Designing a minibinder against a fructose-specific PTS IIA component

The chemical problem at this site was how to cover an oily surface interrupted by charged and polar groups. Leucines, an isoleucine and methionines lay among arginines, histidines, a lysine and an aspartate, spread over helices, strands and loops. The target was the D-fructose-specific IIA component (F1P-forming, Frc family) of a Lachnospiraceae phosphotransferase system, possibly just one domain of it.

Target sequence: MQNIEALMTKDLILFDLKCLDREDCIRQMAGALLENGRITALEPYVESVMERERLGVTGIGMQVAIPHGKSSAVRTPSLVFARCDAGVDFRAMDGSLANLIFLIAVPSEAGDLHLRMLSQLARSLMHDGFRDKLLHAGTEEEVLDLLKGEG

The starting design was a 68-residue minibinder that faced the target mainly with its first and third helices.

Starting sequence: NEEEIKELELALEEAIIFLIRYKNMPKNPEKKEEFKKMFKKRIEQIEERFPDISEEYKEFIEELLELV

Co-folded model of the target and the binder:
């Protein structure tokens, strides 16, 4: 994934996330964005992601979900990765719960940036081996290396 | 216009999600070919619905088609 260092820091990688539901998952991941200055306000950003969730499913299947939102609250385009052992219901068509969640945050005026980020993730997430490596990654550095494509 | 761009982007998002599912289907050549046809049909429908899309989106669509 190109320019991963601009999109994701170690503080945006969350192991052992524990969530009540899909919205709680999104809110906790967005909390990491707020704590790290990537967004200016929690609620407008979370609402942008939940609005997108109402238009269609972002659960990919194969234990993966990619919730995303465009918002004027986003200061810096960002990617958050979370792993949740219990799984979160993102309504995937294959019936799987999401254990690997990627949250995409882009400014309102970012054009097609979220599409390019989603496409770049798709190139990696297509592969069973890549998803298995994320499921078993032990450090934030391993996650960053995998997303760079060095992995 | 902005509304048309938003609709185009949503349709492309859904096509990318479909593409991920296609590549993870079991190795049944008949099923993989069926989903390949469905993906190309989704792209065709997008192009018919949005005939005046910018060159940047056309290039993006071509990149997606190369992943199939």
């Amino acid at each position: 994934m190109q320019n991963i260092e601009a999109l994701m820091t170690k503080d945006l990688i969350l192991f052992d996330l524990k969530c009540l539901d899909r919205e709680d998952c999104i809110r906790q991941m967005a909390g990491a964005l707020l704590e790290n200055g990537r967004i200016t306000a929690l609620e407008p950003y979370v609402e942008s992601v939940m609005e997108r969730e109402r238009l269609g499913v972002t659960g990919i299947g194969m234990q993966v979900a990619i919730p995303h939102g465009k918002s004027s609250a986003v200061r810096t385009p960002s990617l958050v990765f979370a792993r949740c052992d219990a799984g979160v219901d993102f309504r995937a068509m294959d019936g799987s719960l999401a254990n690997l969640i990627f949250l995409i945050a882009v400014p309102s005026e970012a054009g097609d940036l979220h599409l390019r980020m989603l496409s770049q993730l798709a190139r990696s997430l297509m592969h069973d081996g890549f998803r298995d490596k994320l499921l078993h990654a032990g450090t934030e550095e391993e996650v960053l290396d995998l997303l760079k494509g060095e992995g | 216009n902005e509304e048309e761009i938003k609709e185009l982007e949503l349709a492309l998002e859904e096509a990318i999600i479909f593409l991920i599912r296609y590549k993870n289907m079991p190795k049944n050549p008949e099923k993989k070919e069926e989903f390949k046809k469905m993906f190309k049909k989704r792209i065709e429908q997008i192009e018919e619905r949005f005939p005046d899309i910018s060159e940047e989106y056309k290039e993006f669509i071509e990149e997606l088609l190369e992943l199939v």

All structures and outcomes here came from computation, and none was measured in an assay. Each variant was made from the running best and compared with it, and every mutation was in the binder.

The first variant was L64→Y, at a leucine of the third helix that only grazed the target's S119. It was predicted to be harmful. The tyrosine brushed the target's R123 instead, so the larger ring apparently found little to rest on.

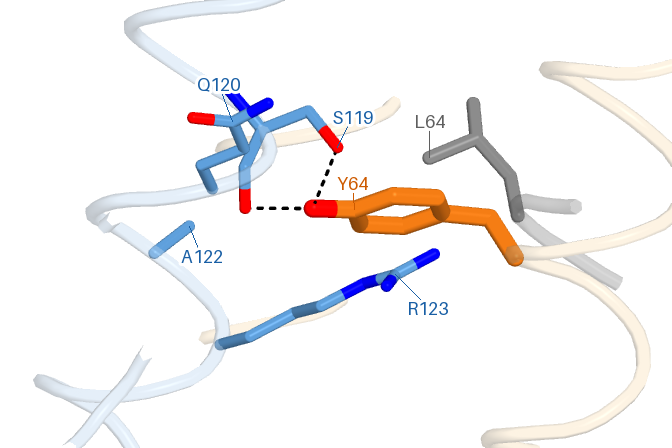
L64→Y near the target's S119 and R123, with the old side chain gray, the new one orange and target residues blue. In every panel, a dashed line is a polar contact in that particular model; the text goes by what most predictions agree on, which may be fewer bonds.

K23→Y replaced a lysine at the end of the first helix that lay against the target's M126. This variant outperformed the starting design in silico and became the running best. The tyrosine kept the methionine contact and also reached the target's H127, probably because a flat ring offered more packing surface than a flexible lysine.

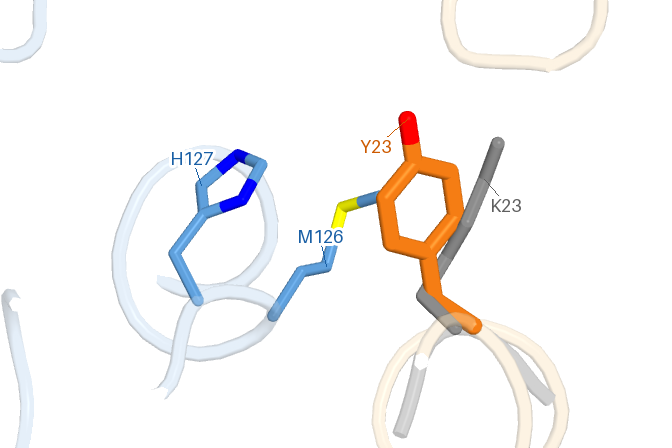
K23→Y beside the target's M126 and H127.

Next came E13→L + N24→P + F60→I. On the target, the glutamate had formed a salt bridge with R52 and hydrogen bonds with H68 and H114, the asparagine had bonded to the backbone of M126, and the phenylalanine had rested on L115, R116 and S119. The combination was predicted to destabilize the complex. The leucine kept some packing but no polar bonds, the proline made no lasting contact, and the isoleucine shifted toward the target's D112. New salt bridges formed elsewhere, but the loss of the glutamate's network plausibly outweighed them.

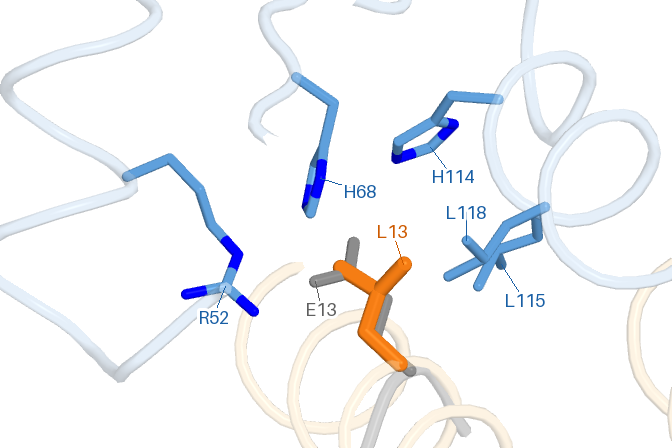
E13→L among the target's R52, H68, H114, L115 and L118.

E13→Y + I16→A + Y57→R changed the same glutamate, an isoleucine lying on the target's L118 and S119, and a tyrosine covering its D112 and L115. The variant underperformed badly in silico. The new tyrosine bonded to the backbone of the target's T58 and the arginine paired with D112, but position 13 lost its salt bridge and histidine bonds, and the alanine reached only L118. The new polar contacts seemed a poor trade, though the blame could not be divided.

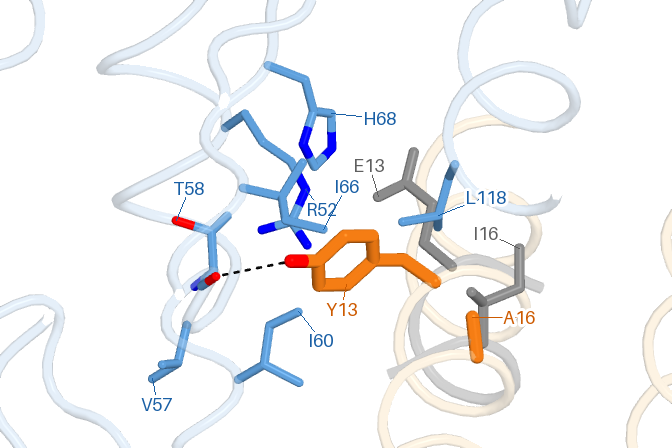
E13→Y + I16→A near the target's R52, T58, H68 and L118.

L10→F + I17→L + I20→A altered the greasy face of the first helix. On the target, the leucine had touched R52, both isoleucines had touched I60, and the one at position 20 had also met A122 and L125. Together the mutations were predicted to be helpful, and all were carried forward. The phenylalanine spanned the target's R52 and L55, the new leucine lightly touched a pocket around I60 and L118, and the alanine stayed on I60. The binder's E14 also paired with R52, and its R21 gained a bond to the backbone of V57 while losing one to I60. Redistributing bulk may have seated the helix better.

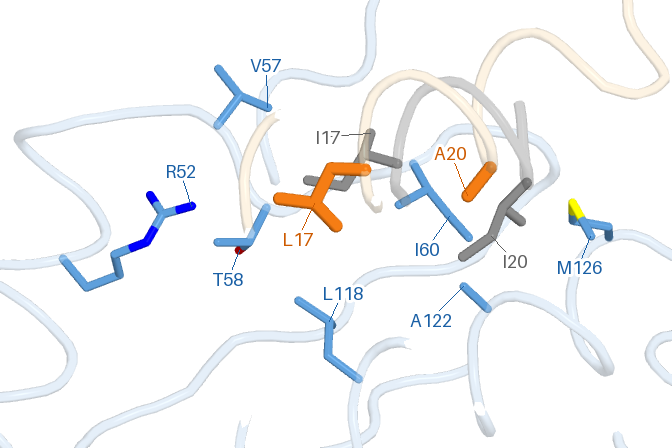
I17→L + I20→A near the target's V57, T58, I60, L118 and A122.

F60→I was then tried alone, removing the ring that lay on the target's L115, R116 and S119. It was predicted to be harmless, with no real gain, and was not kept. The isoleucine still covered L115 and R116, exchanging S119 for D112, while the binder's E59 paired with R116. Either hydrophobic shape seemed to serve.

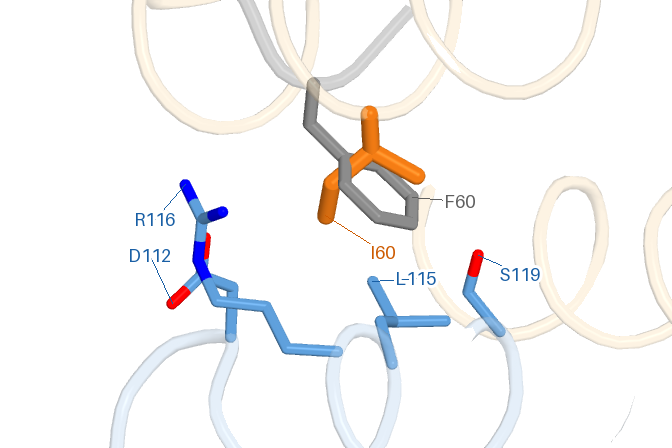
F60→I against the target's D112, L115, R116 and S119.

E13→K reversed the charge of the glutamate held by the target's R52, H68 and H114. The model predicted that this would destabilize the complex. The lysine still packed against the histidines and nearby leucines, but it lost the hydrogen bonds and put a positive charge beside R52. Filling the space was apparently not enough without the carboxylate.

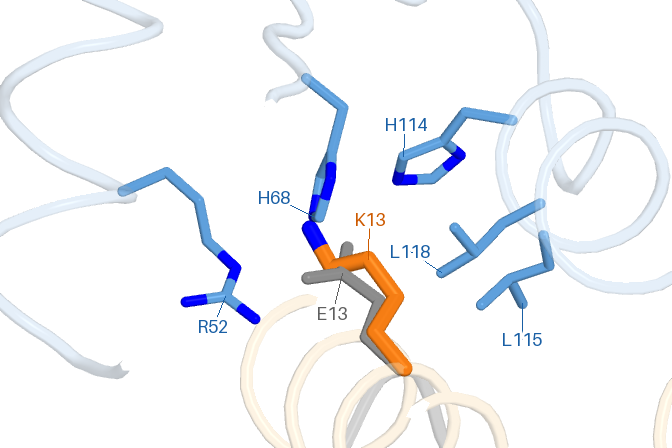
E13→K among the target's R52, H68, H114, L115 and L118.

In E9→Y + L12→F + R21→V, the original glutamate had paired with the target's K70, the leucine had sat on its L115, and the arginine had bonded to its backbone at V57 and G59. The set was predicted to be very harmful. Both rings found packing on L115 and the valine still met the target's I60, but the salt bridge and backbone bonds were gone. Nonpolar contact probably could not replace those anchors.

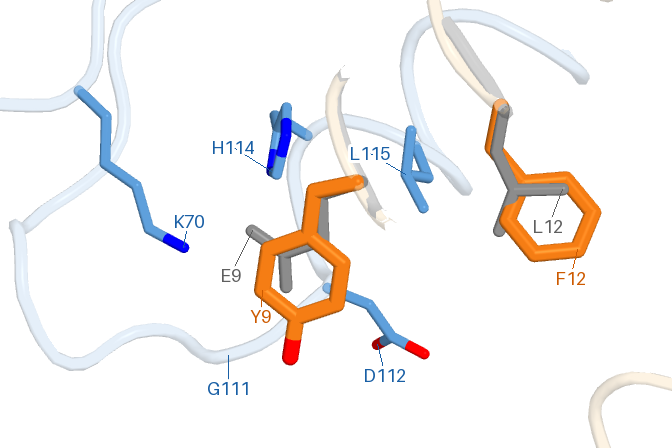
E9→Y + L12→F near the target's K70, D112, H114 and L115.

F10→S put a small polar group in place of the ring that lay across the target's R52 and L55. In silico it underperformed by a wide margin. The serine held no stable contact, suggesting that the ring's cover of the leucine and the arginine's flank had mattered greatly.

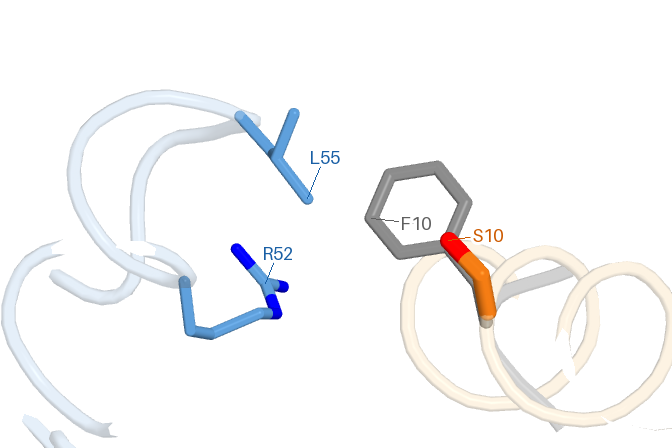
F10→S beside the target's R52 and L55.

L17→A shortened a leucine that only brushed the target's R52, V57, T58, I60 and L118. A large destabilization of the complex was predicted. The alanine lost touch with the target, and the binder's E13, A20 and R21 each lost contacts too. Despite its light touch, the leucine had probably filled a hollow and positioned its neighbours.

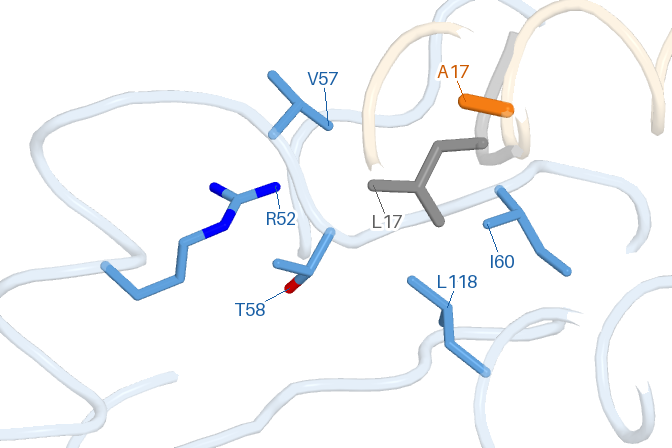
L17→A near the target's R52, V57, T58, I60 and L118.

E9→T + E13→H + R21→M replaced the binder's partners for the target's K70, for its R52 and histidines, and for its V57 and G59 backbone. This was predicted to be severely harmful. The binder could not be placed reliably, so no new contacts could be read, but removing so many polar anchors at once was a likely cause.

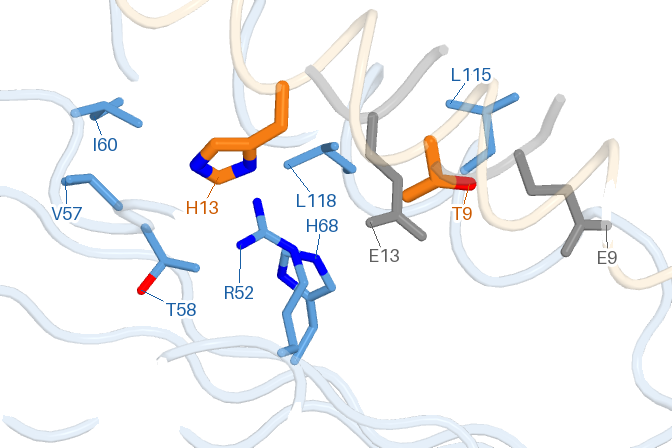
E9→T + E13→H with the target's R52, H68, L115 and L118.

E9→A trimmed the glutamate that paired with the target's K70 and leaned on its H114 and L115. The variant underperformed the running best in silico. The alanine had no salt bridge and hardly reached the other residues, which suggested that both charge and length had been useful.

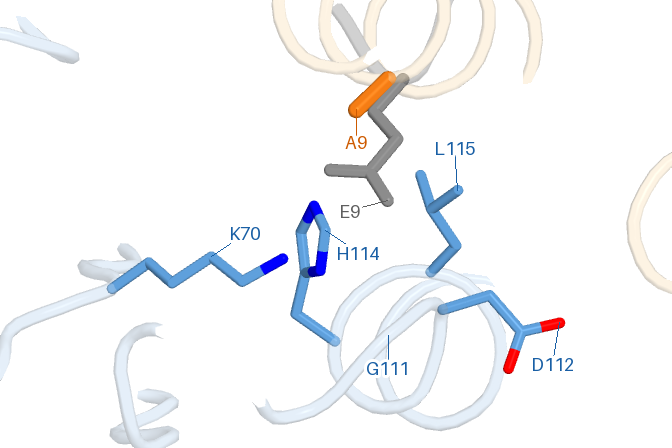
E9→A near the target's K70, H114 and L115.

E9→D + L12→F + I16→K shortened that acid, enlarged the leucine on the target's L115, and charged the position lying on its L118 and S119. The changes were predicted to destabilize the complex strongly. No trustworthy arrangement emerged. Burying a lysine against leucine may have been costly, although the other mutations could have contributed.

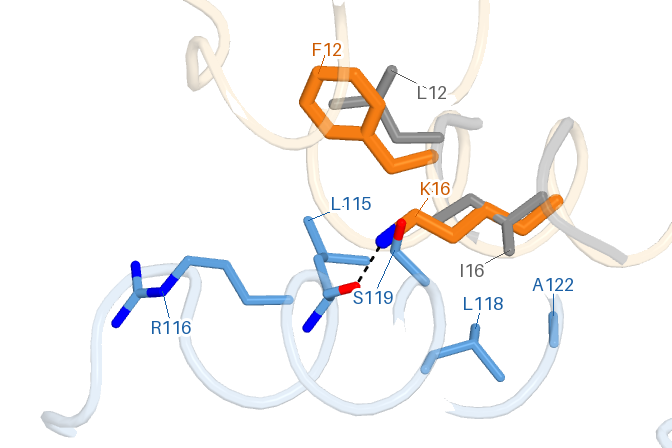
L12→F + I16→K near the target's L115, L118 and S119.

E14→F exchanged the other glutamate paired with the target's R52 for an aromatic ring. The prediction was that it would be very harmful. The ring found no steady partner, and farther along the helix the binder's A20 lost its packing and R21 its backbone bonds. The salt bridge may have helped hold the whole helix in place.

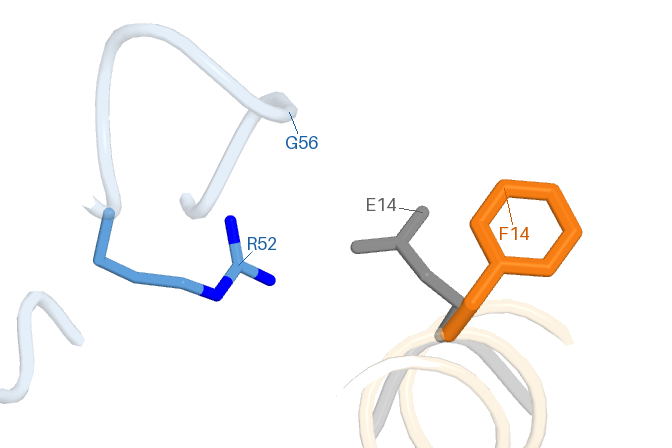
E14→F beside the target's R52 and G56.

L12→Y + E14→Y + L19→I changed the leucine on the target's L115, the same glutamate, and a leucine that skimmed its M126. It underperformed heavily in silico. The binding geometry was too uncertain to interpret, though the result fitted a need for the acid at position 14.

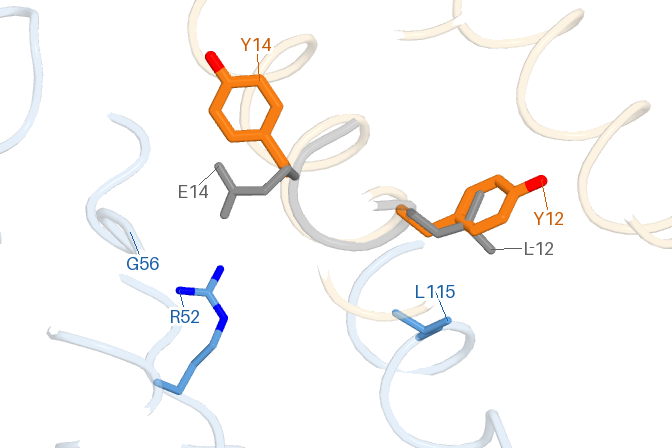
L12→Y + E14→Y near the target's R52, G56 and L115.

L12→M + E13→Q + I16→K altered the residues on the target's L115 and L118 and neutralized the glutamate between its R52 and histidines. This too was predicted to be strongly destabilizing. Again the model found no dependable placement. Losing an acid while adding a lysine probably suited this oily, positively charged patch poorly.

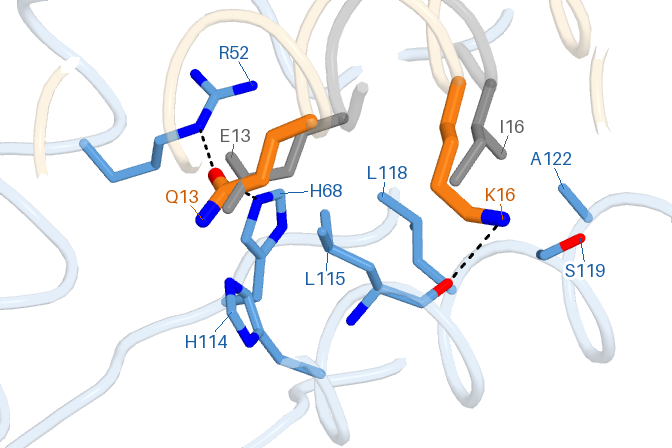
E13→Q + I16→K with the target's R52, H68, H114, L118 and S119.

A20→L + E56→Q + F60→Y changed the alanine on the target's I60, a glutamate uncomfortably close to its D112, and the ring on its L115, R116 and S119. The variant was predicted to be harmful. Yet the leucine extended to the target's A122, L125 and M126, the glutamine bonded to D112, and the tyrosine bonded to the backbone of L115. These richer contacts did not explain the result.

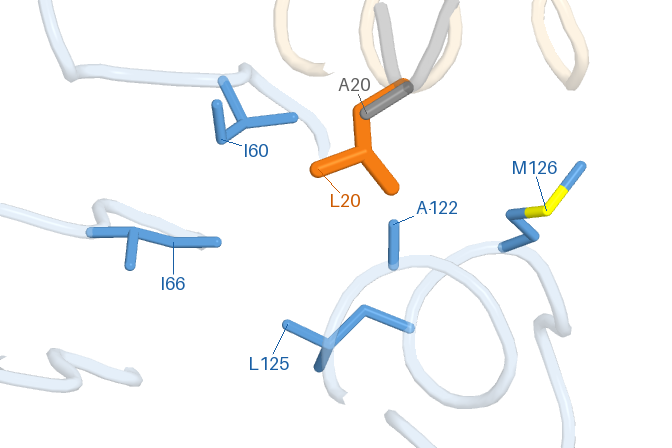
A20→L among the target's I60, A122, L125 and M126.

N24→P + N28→T + E56→K replaced the loop asparagine bonded to the target's M126 backbone, another with no regular partner, and the glutamate near its D112. The combination was predicted to stabilize the complex and became the running best. The proline packed on the target's M62 and M126, the threonine stayed out of contact, and the lysine grazed G111, D112 and R116. The binder's L17 and A20 also gained packing. Relief of charge repulsion and a stiffer loop may have helped, but neither was isolated, and the proline had also appeared in a losing variant.

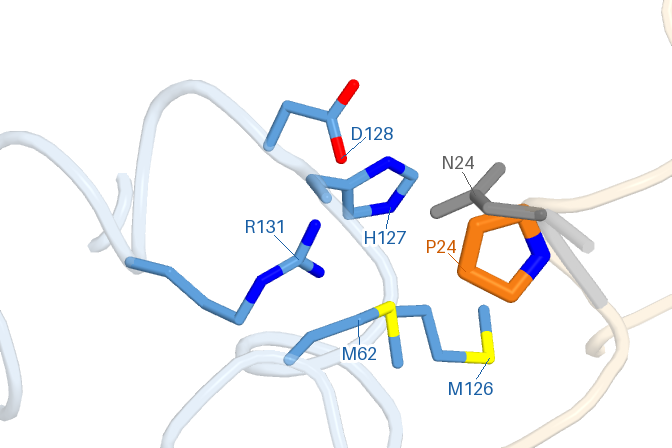
N24→P near the target's M62, M126 and H127.

F60→I was tested on this new background, where the ring still rested on the target's L115, R116 and S119. It was again predicted to be harmless but no better, so the phenylalanine stayed. The isoleucine covered D112, L115 and R116, while the binder's E63 lost its salt bridge to R116. The position appeared tolerant of this swap.

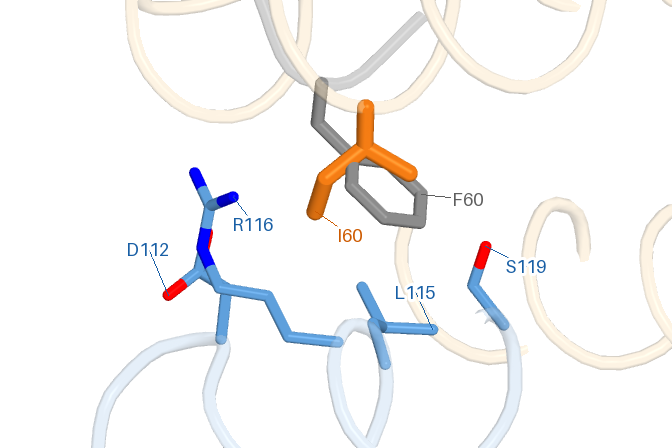
F60→I beside the target's D112, L115, R116 and S119.

The overall best design therefore carried L10→F + I17→L + I20→A + K23→Y + N24→P + N28→T + E56→K. It far outperformed the starting design in silico, and its interface was predicted with confidence.

Final sequence: NEEEIKELEFALEEAILFLARYYPMPKTPEKKEEFKKMFKKRIEQIEERFPDISEKYKEFIEELLELV

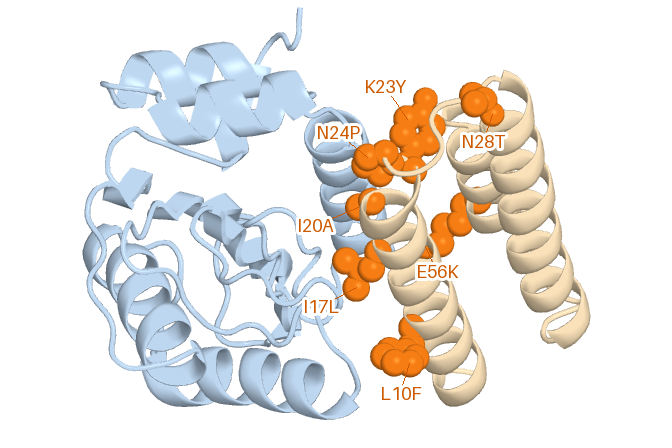
The final complex, with the target pale blue, the binder pale orange and side chains that differ from the start as orange spheres.

The predictions favored a binder whose first helix combined acidic anchors with fitted hydrophobic side chains. They favored glutamate at position 9 for the target's K70, at 13 for its R52, H68 and H114, and at 14 for R52. They also favored a large nonpolar residue at 10 over the target's L55, leucine at 17 by its I60 and L118, and tyrosine at 23 on its M126. Position 60 accepted phenylalanine or isoleucine.

Support came only from combined mutations for keeping the binder's L12, I16, R21 and Y57, and for alanine at 20, proline at 24 and lysine at 56. The changes to avoid, by these predictions, were removing or reversing the anchoring acids, shrinking positions 10 or 17, placing tyrosine at 64, and probably burying a charge at 16.